Researcher: The target is the biotin-independent malonate decarboxylase subunit gamma, or possibly one domain of it.

Target sequence: MSLPLRSLLDALFPRGHDVAVEDSVLTGTASTDDGEVTVIGTADKLEVGVDHALALAETVLASTAAHPHRPIVMLVDTAGQRLARRDELLGINGCFAHLAQTLDLARRRGARLVTLGYGESVSGGCG

Starting binder: MKLNLKLLGIPIWITYYNKKGDEVTVTIKVKDDKTYIRVYKNGKMQKELEMEGDDPDKIIVIPVN

Folding the sequences together gives this model.
């Protein structure tokens, strides 16, 4: 895990976090004042491919099955209000369809969904 | 749920749905040693707050409810 990413996780989850980074995909859990949350995300300016999106979706499905009311926090390595609104929309749409459906299912089952963008970068492409 | 956010000197963008189903976006931007916090609801800016904001130990709590 890179030092900037660890610093972000420490700031967001000062009570503790257990987030693994594999192939620039974040999965895990963290503790908050209101209980545990599931954490997913991307790092290292990842160009998200199908396998990355499937790993994220698998984590969401597992969280929904085991803990339907547990909040899900998604950390996206794209940032900047102006940049993220325009470039993220242009770059993300194709490979997130399945992931978007799993997130919608989680929300319908009772999970709070929070998306946090933390990097100023071009969002990843989908192959 | 409440997210504790320490100022990291980087732009942060947070989106969630509130209890009414509104899409809420909070943006945090640091420029010229000041922190600008903007709150949008369903794409419309509701509020902008400016803080003297280069203290890395400051915490911003976002109530995600």

Modeller: All structures here are computed rather than measured, as is every verdict on whether a change strengthens, weakens or maintains binding.

Researcher: The first mutant is I14K+K19G. Binder I14 rests against target L116, and binder K19 sits near the like-charged target R112. What happens?

Modeller: The pair is predicted to be severely damaging, with no reliable binding pose. Losing K19 should ease repulsion, so the likelier culprit is a charge placed against L116, though the replacements are not tested apart.

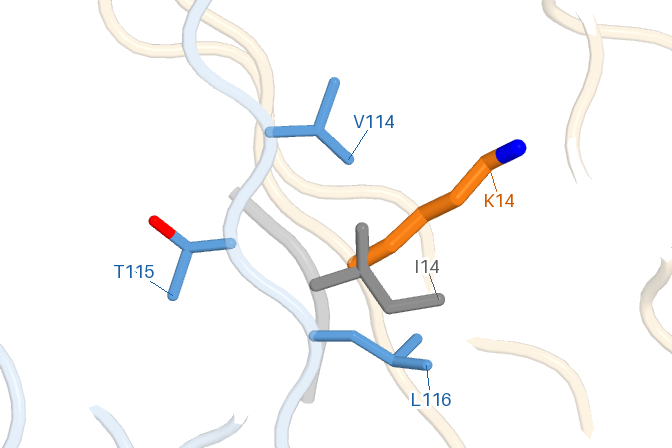
I14K beside target V114, T115 and L116, with the old side chain gray, the new one orange and target residues blue. Here and below, any dashes link polar atoms that lie close in one sampled model; the discussion ignores those that don't recur across predictions.

Researcher: What about L5M? This leucine in the binder's first strand touches target L12.

Modeller: It is predicted to be tolerated, scoring about level with the starting design, which remains the current lead. Methionine keeps L12 and also reaches target L116, so a flexible hydrophobic chain seems to fit without adding much.

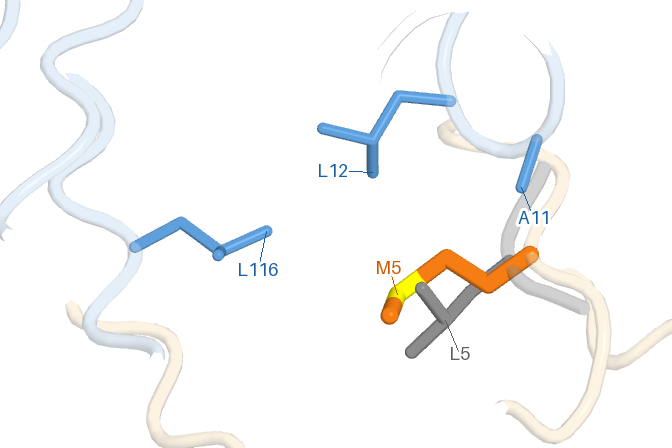
L5M with target A11, L12 and L116.

Researcher: In M1E+I14T, binder M1 lies against target P71, and I14 against target L116.

Modeller: That scores far below the current lead, and the binder has no dependable placement. Both replacements put polar groups at nonpolar contacts, so either could be responsible.

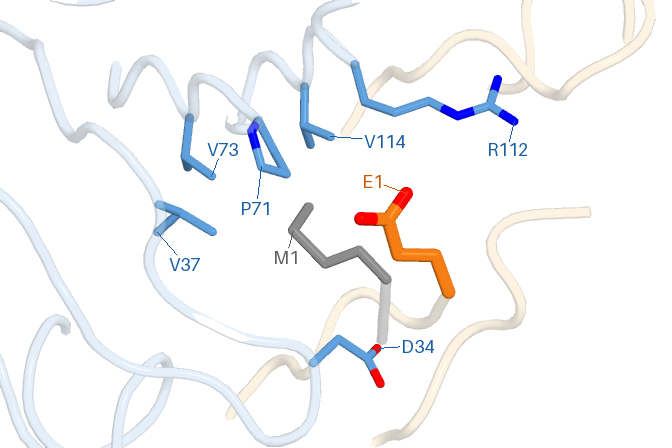
M1E, overlaid on the earlier pose, near target D34, P71 and V114.

Researcher: And N4E+P11L? Binder N4 only grazes target A11, L12, P14 and D33, while P11 brushes target G117 and Y118.

Modeller: The prediction is heavy damage, with no convincing complex. Such light contacts explain little, but glutamate might repel D33, or the binder's loop might need proline's rigidity.

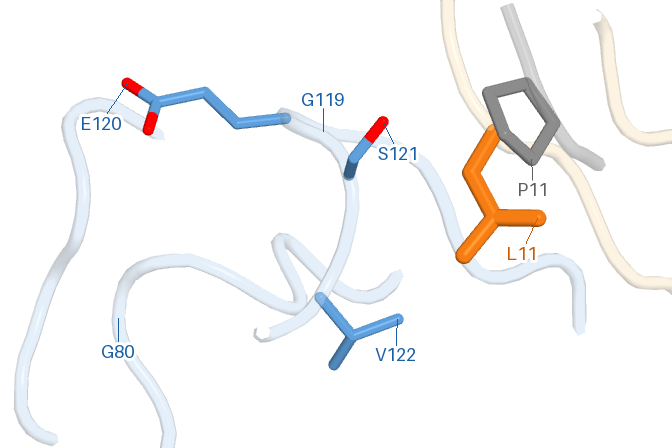
P11L with target G119, E120, S121 and V122.

Researcher: Consider W13I, in the binder's second strand. The tryptophan touches target A84 and G117, and its backbone hydrogen-bonds to that of G117.

Modeller: This is predicted to be advantageous and becomes the current lead. The backbone bond survives, although the ring's packing is gone. Isoleucine branches at its beta carbon and favors an extended backbone, which may steady the pairing with the target's strand.

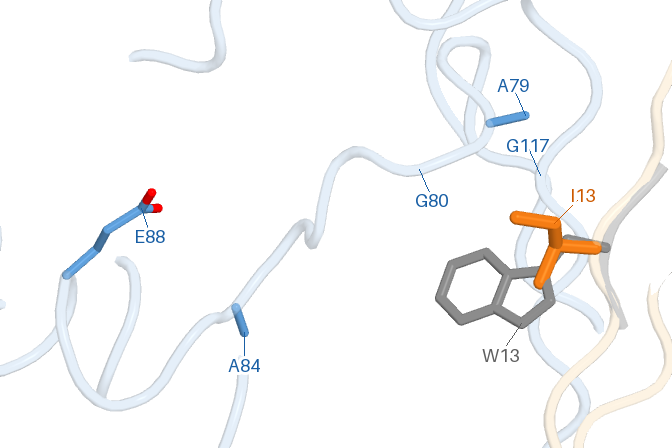
W13I with target A84, E88 and G117.

Researcher: How does N18P+V64A fare? Binder N18 has only a glancing contact with target R112, and V64 leans on target V114.

Modeller: It scores far below the current lead and yields no trustworthy pose. Proline removes a backbone hydrogen-bond donor and could distort the binder's strand, while alanine offers less packing surface. Their effects cannot be separated.

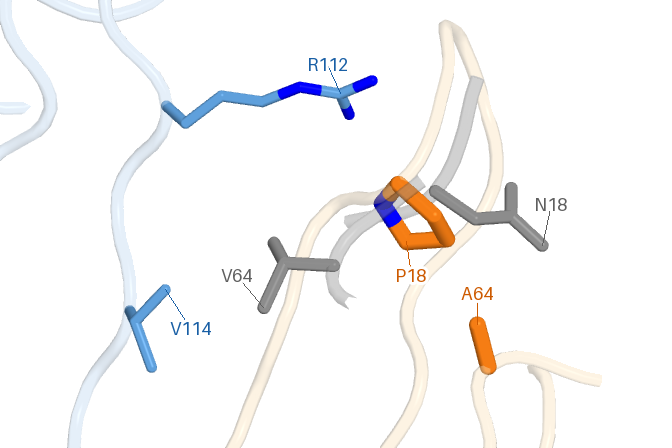
N18P+V64A, overlaid on the earlier pose, near target R112 and V114.

Researcher: Take M1I+K19V. Binder M1 meets target P71, and K19 hardly reaches target R112.

Modeller: These are predicted to be very damaging, leaving the binding mode unresolved. Position 1 may need methionine's reach, or valine may suit the loop at 19 poorly. Both positions have changed only in pairs, so the cause stays open.

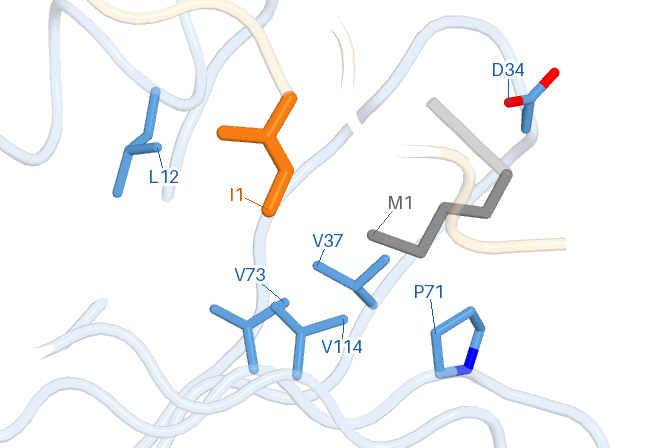
M1I, overlaid on the earlier pose, near target V37, P71 and V114.

Researcher: What does L8I+T15I do? The binder's loop residue L8 touches target L8 and A11, and binder T15 pairs with target T115 through the backbone.

Modeller: The mutant scores above the current lead and takes its place, keeping W13I. Binder I8 now contacts target S7 and L8, while I15 retains the backbone bond and adds packing against target L89. Elsewhere, binder K6 gains a backbone bond to target A11, and I13 settles against target G117. Extra nonpolar contact with intact strand pairing probably helps, but neither replacement can be credited alone.

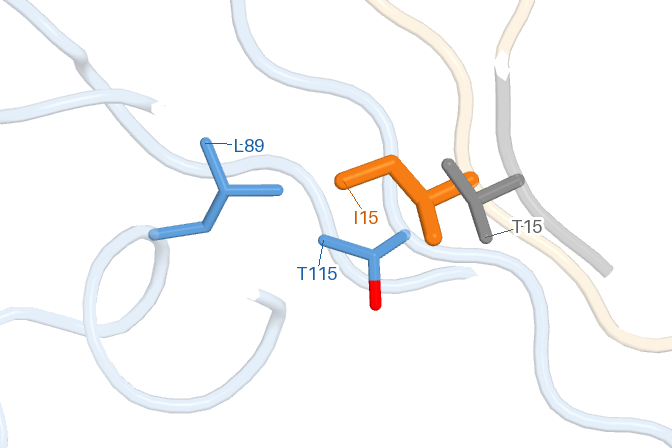
T15I with target L89 and T115.

Researcher: Now L3V+I13H. Binder L3 touches target L12 and V114. I13 lies against target L83, G117 and V122, with its backbone bond to G117.

Modeller: A large drop below the current lead is predicted, and no credible pose emerges. Valine shortens one hydrophobic contact and histidine brings a polar ring to another, so both are plausible causes.

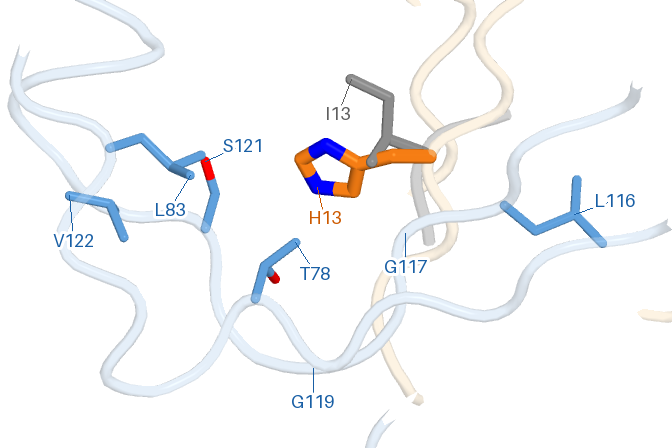
I13H with target L83, G117 and V122.

Researcher: What of K6G+Y16L? Binder K6 has both packing and a backbone bond with target A11, and Y16 covers target V114.

Modeller: The combination is predicted to be highly damaging, and the binder's position becomes uncertain. Glycine can still make backbone bonds but may loosen the strand, and leucine may not substitute for tyrosine's broad ring.

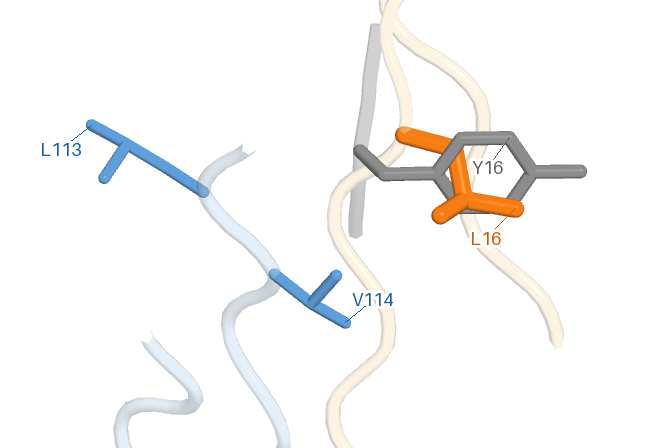
Y16L, overlaid on the earlier pose, near target L113 and V114.

Researcher: In K2R+I12K, binder K2 has a backbone hydrogen bond to target D34, and I12 sits against target L116.

Modeller: This scores far below the current lead. The binder shifts, leaving R2 scarcely touching D34 and K12 just skimming target G117. Binder Y17 picks up target R107, but L3 loses target L12, L5 loses its packing on target A11, and K6 loses its backbone bond. Swapping a hydrophobic residue for a charge beside L116 seems the likelier trigger, although K2R may contribute.

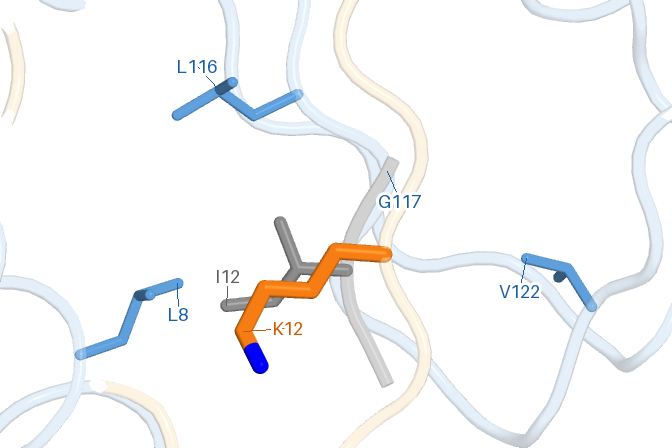
I12K with target L8, L116, G117 and V122.

Researcher: How about Y17M? In the current lead, this binder tyrosine has no consistent target contact.

Modeller: It is predicted to be tolerated, with no clear gain, so it is not adopted. Methionine brushes target L113, while binder M1 gains target V37 and L3 loses target L12. The side chain at 17 seems to contribute little.

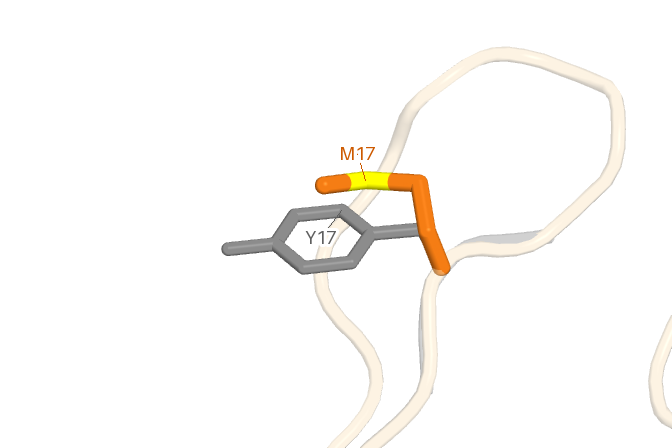
Y17M, with no target residue near enough to be drawn.

Researcher: And L5I? Binder L5 now lies against target A11 and L12.

Modeller: That scores below the current lead. I5 keeps only L12, and binder L3 loses that residue, although M1 gains target V37. Since methionine is tolerated here, branching next to the backbone may be what fits this helical patch poorly.

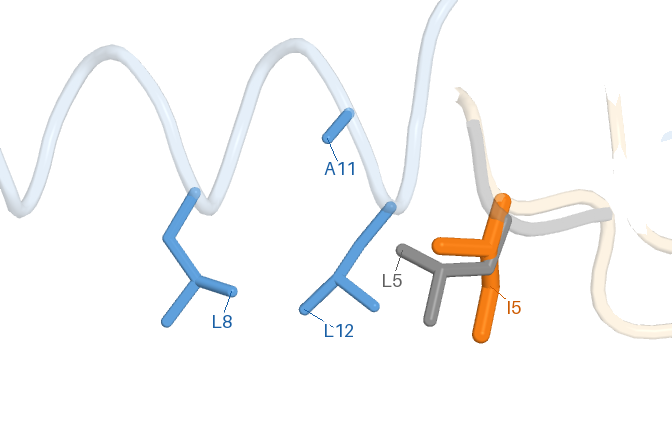
L5I with target L8, A11 and L12.

Researcher: What happens with N4D? Binder N4 hydrogen-bonds to target D33 in the current lead.

Modeller: This replacement alone is predicted to be severely damaging, with no reliable complex. Aspartate is almost the same size as asparagine, but it probably trades a hydrogen-bond donor for repulsion from D33. That also fits the earlier mutant containing N4E.

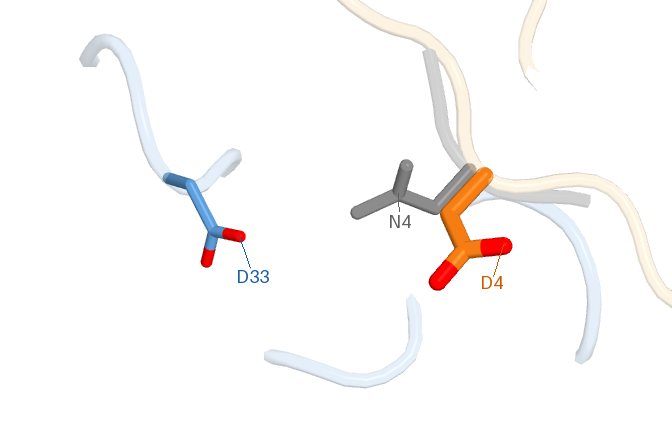
N4D with target D33.

Researcher: Consider L3I, where the binder's leucine bridges target L12 and V114.

Modeller: It is predicted to be damaging. I3 keeps V114 but loses L12, and a new contact between binder I15 and target R86 does not make up for it. Leucine's branch, farther from the backbone, seems better placed to span the gap, consistent with the earlier mutant containing L3V.

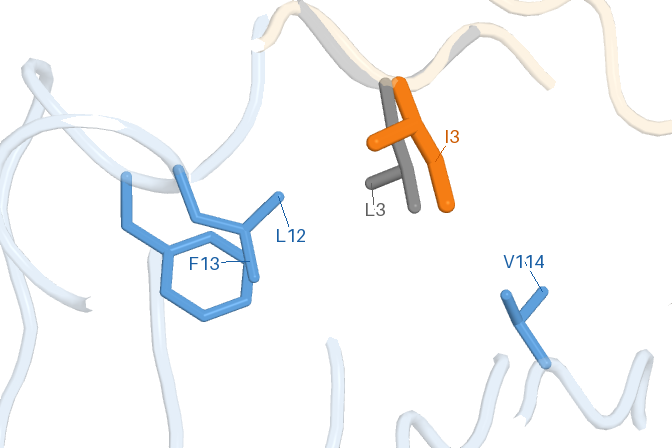
L3I with target L12, F13 and V114.

Researcher: What about I8M+I10V? Binder I8 touches target S7 and L8, while I10 has no lasting target contact.

Modeller: The pair scores below the current lead. M8 holds target L8 but loses S7, and V10 still makes no regular contact. The reduced packing may explain it, though V10 could also alter the binder's loop.

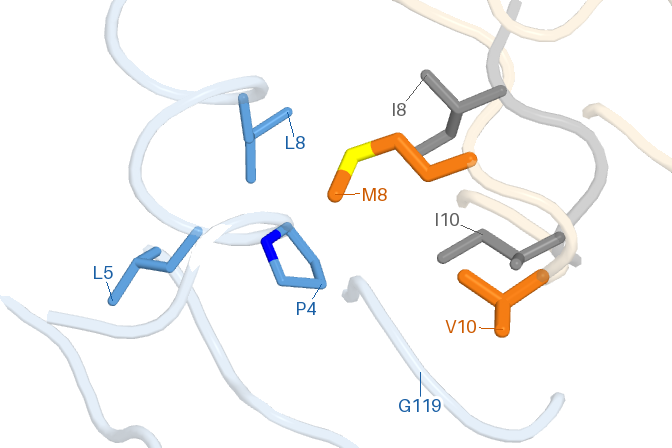
I8M+I10V, with the old binder overlaid on the new pose, near target P4, L5, L8 and G119.

Researcher: How does P63D+V64T fare? Binder P63 has no persistent target contact, and V64 rests against target R112 and V114.

Modeller: It is predicted to be advantageous and becomes the current lead. D63 makes no stable contact, and T64 keeps only R112, while binder I62 takes up target V114 and L3 gains target T32. Against that, binder K6 loses its backbone bond to target A11, P11 loses target V122, and I12 loses target L116. Removing proline may let the tail settle differently, but these mixed changes do not clearly explain the gain.

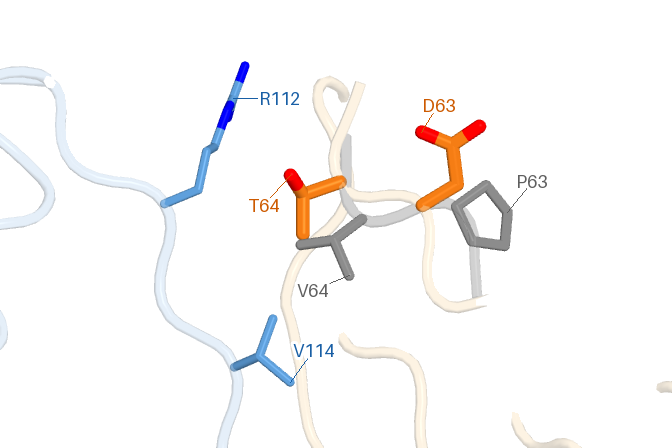
P63D+V64T with target R112 and V114.

Researcher: Which design is best overall?

Modeller: That one, carrying L8I+W13I+T15I+P63D+V64T. It scores far above the starting design, and its interface is predicted with confidence.

Final binder: MKLNLKLIGIPIIIIYYNKKGDEVTVTIKVKDDKTYIRVYKNGKMQKELEMEGDDPDKIIVIDTN

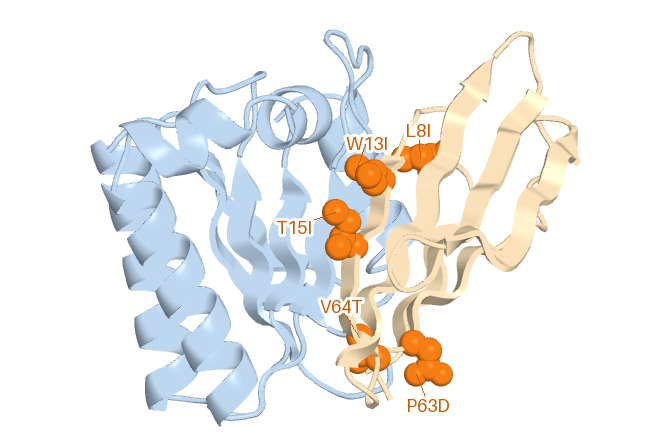
The final complex, with the target pale blue, the binder pale orange and side chains that differ from the start as orange spheres.

Researcher: What does this target want from a binder?

Modeller: The predictions favor a strand that pairs with target T115 and G117 through the backbone, with isoleucine at binder positions 13 and 15. Around it, they favor hydrophobic cover: binder I14 on target L116, and M1, Y16 and I62 on target V114, with M1 also reaching target P71. Along the target's helix at S7, L8, A11 and L12, shape matters. The preferred binder residues are leucine at 3, leucine or methionine at 5, and isoleucine at 8, though that last preference rests on paired replacements.

At the polar edges, the predictions favor keeping the backbone bond from binder K2 to target D34, a neutral asparagine at 4 near target D33, and threonine at 64 beside target R112, introduced together with D63. They argue against an acid at binder position 4 and against branching next to the backbone at 3 or 5. Less certainly, since the evidence comes from double mutants, they also disfavor charged or polar side chains at 1, 12, 13 and 14.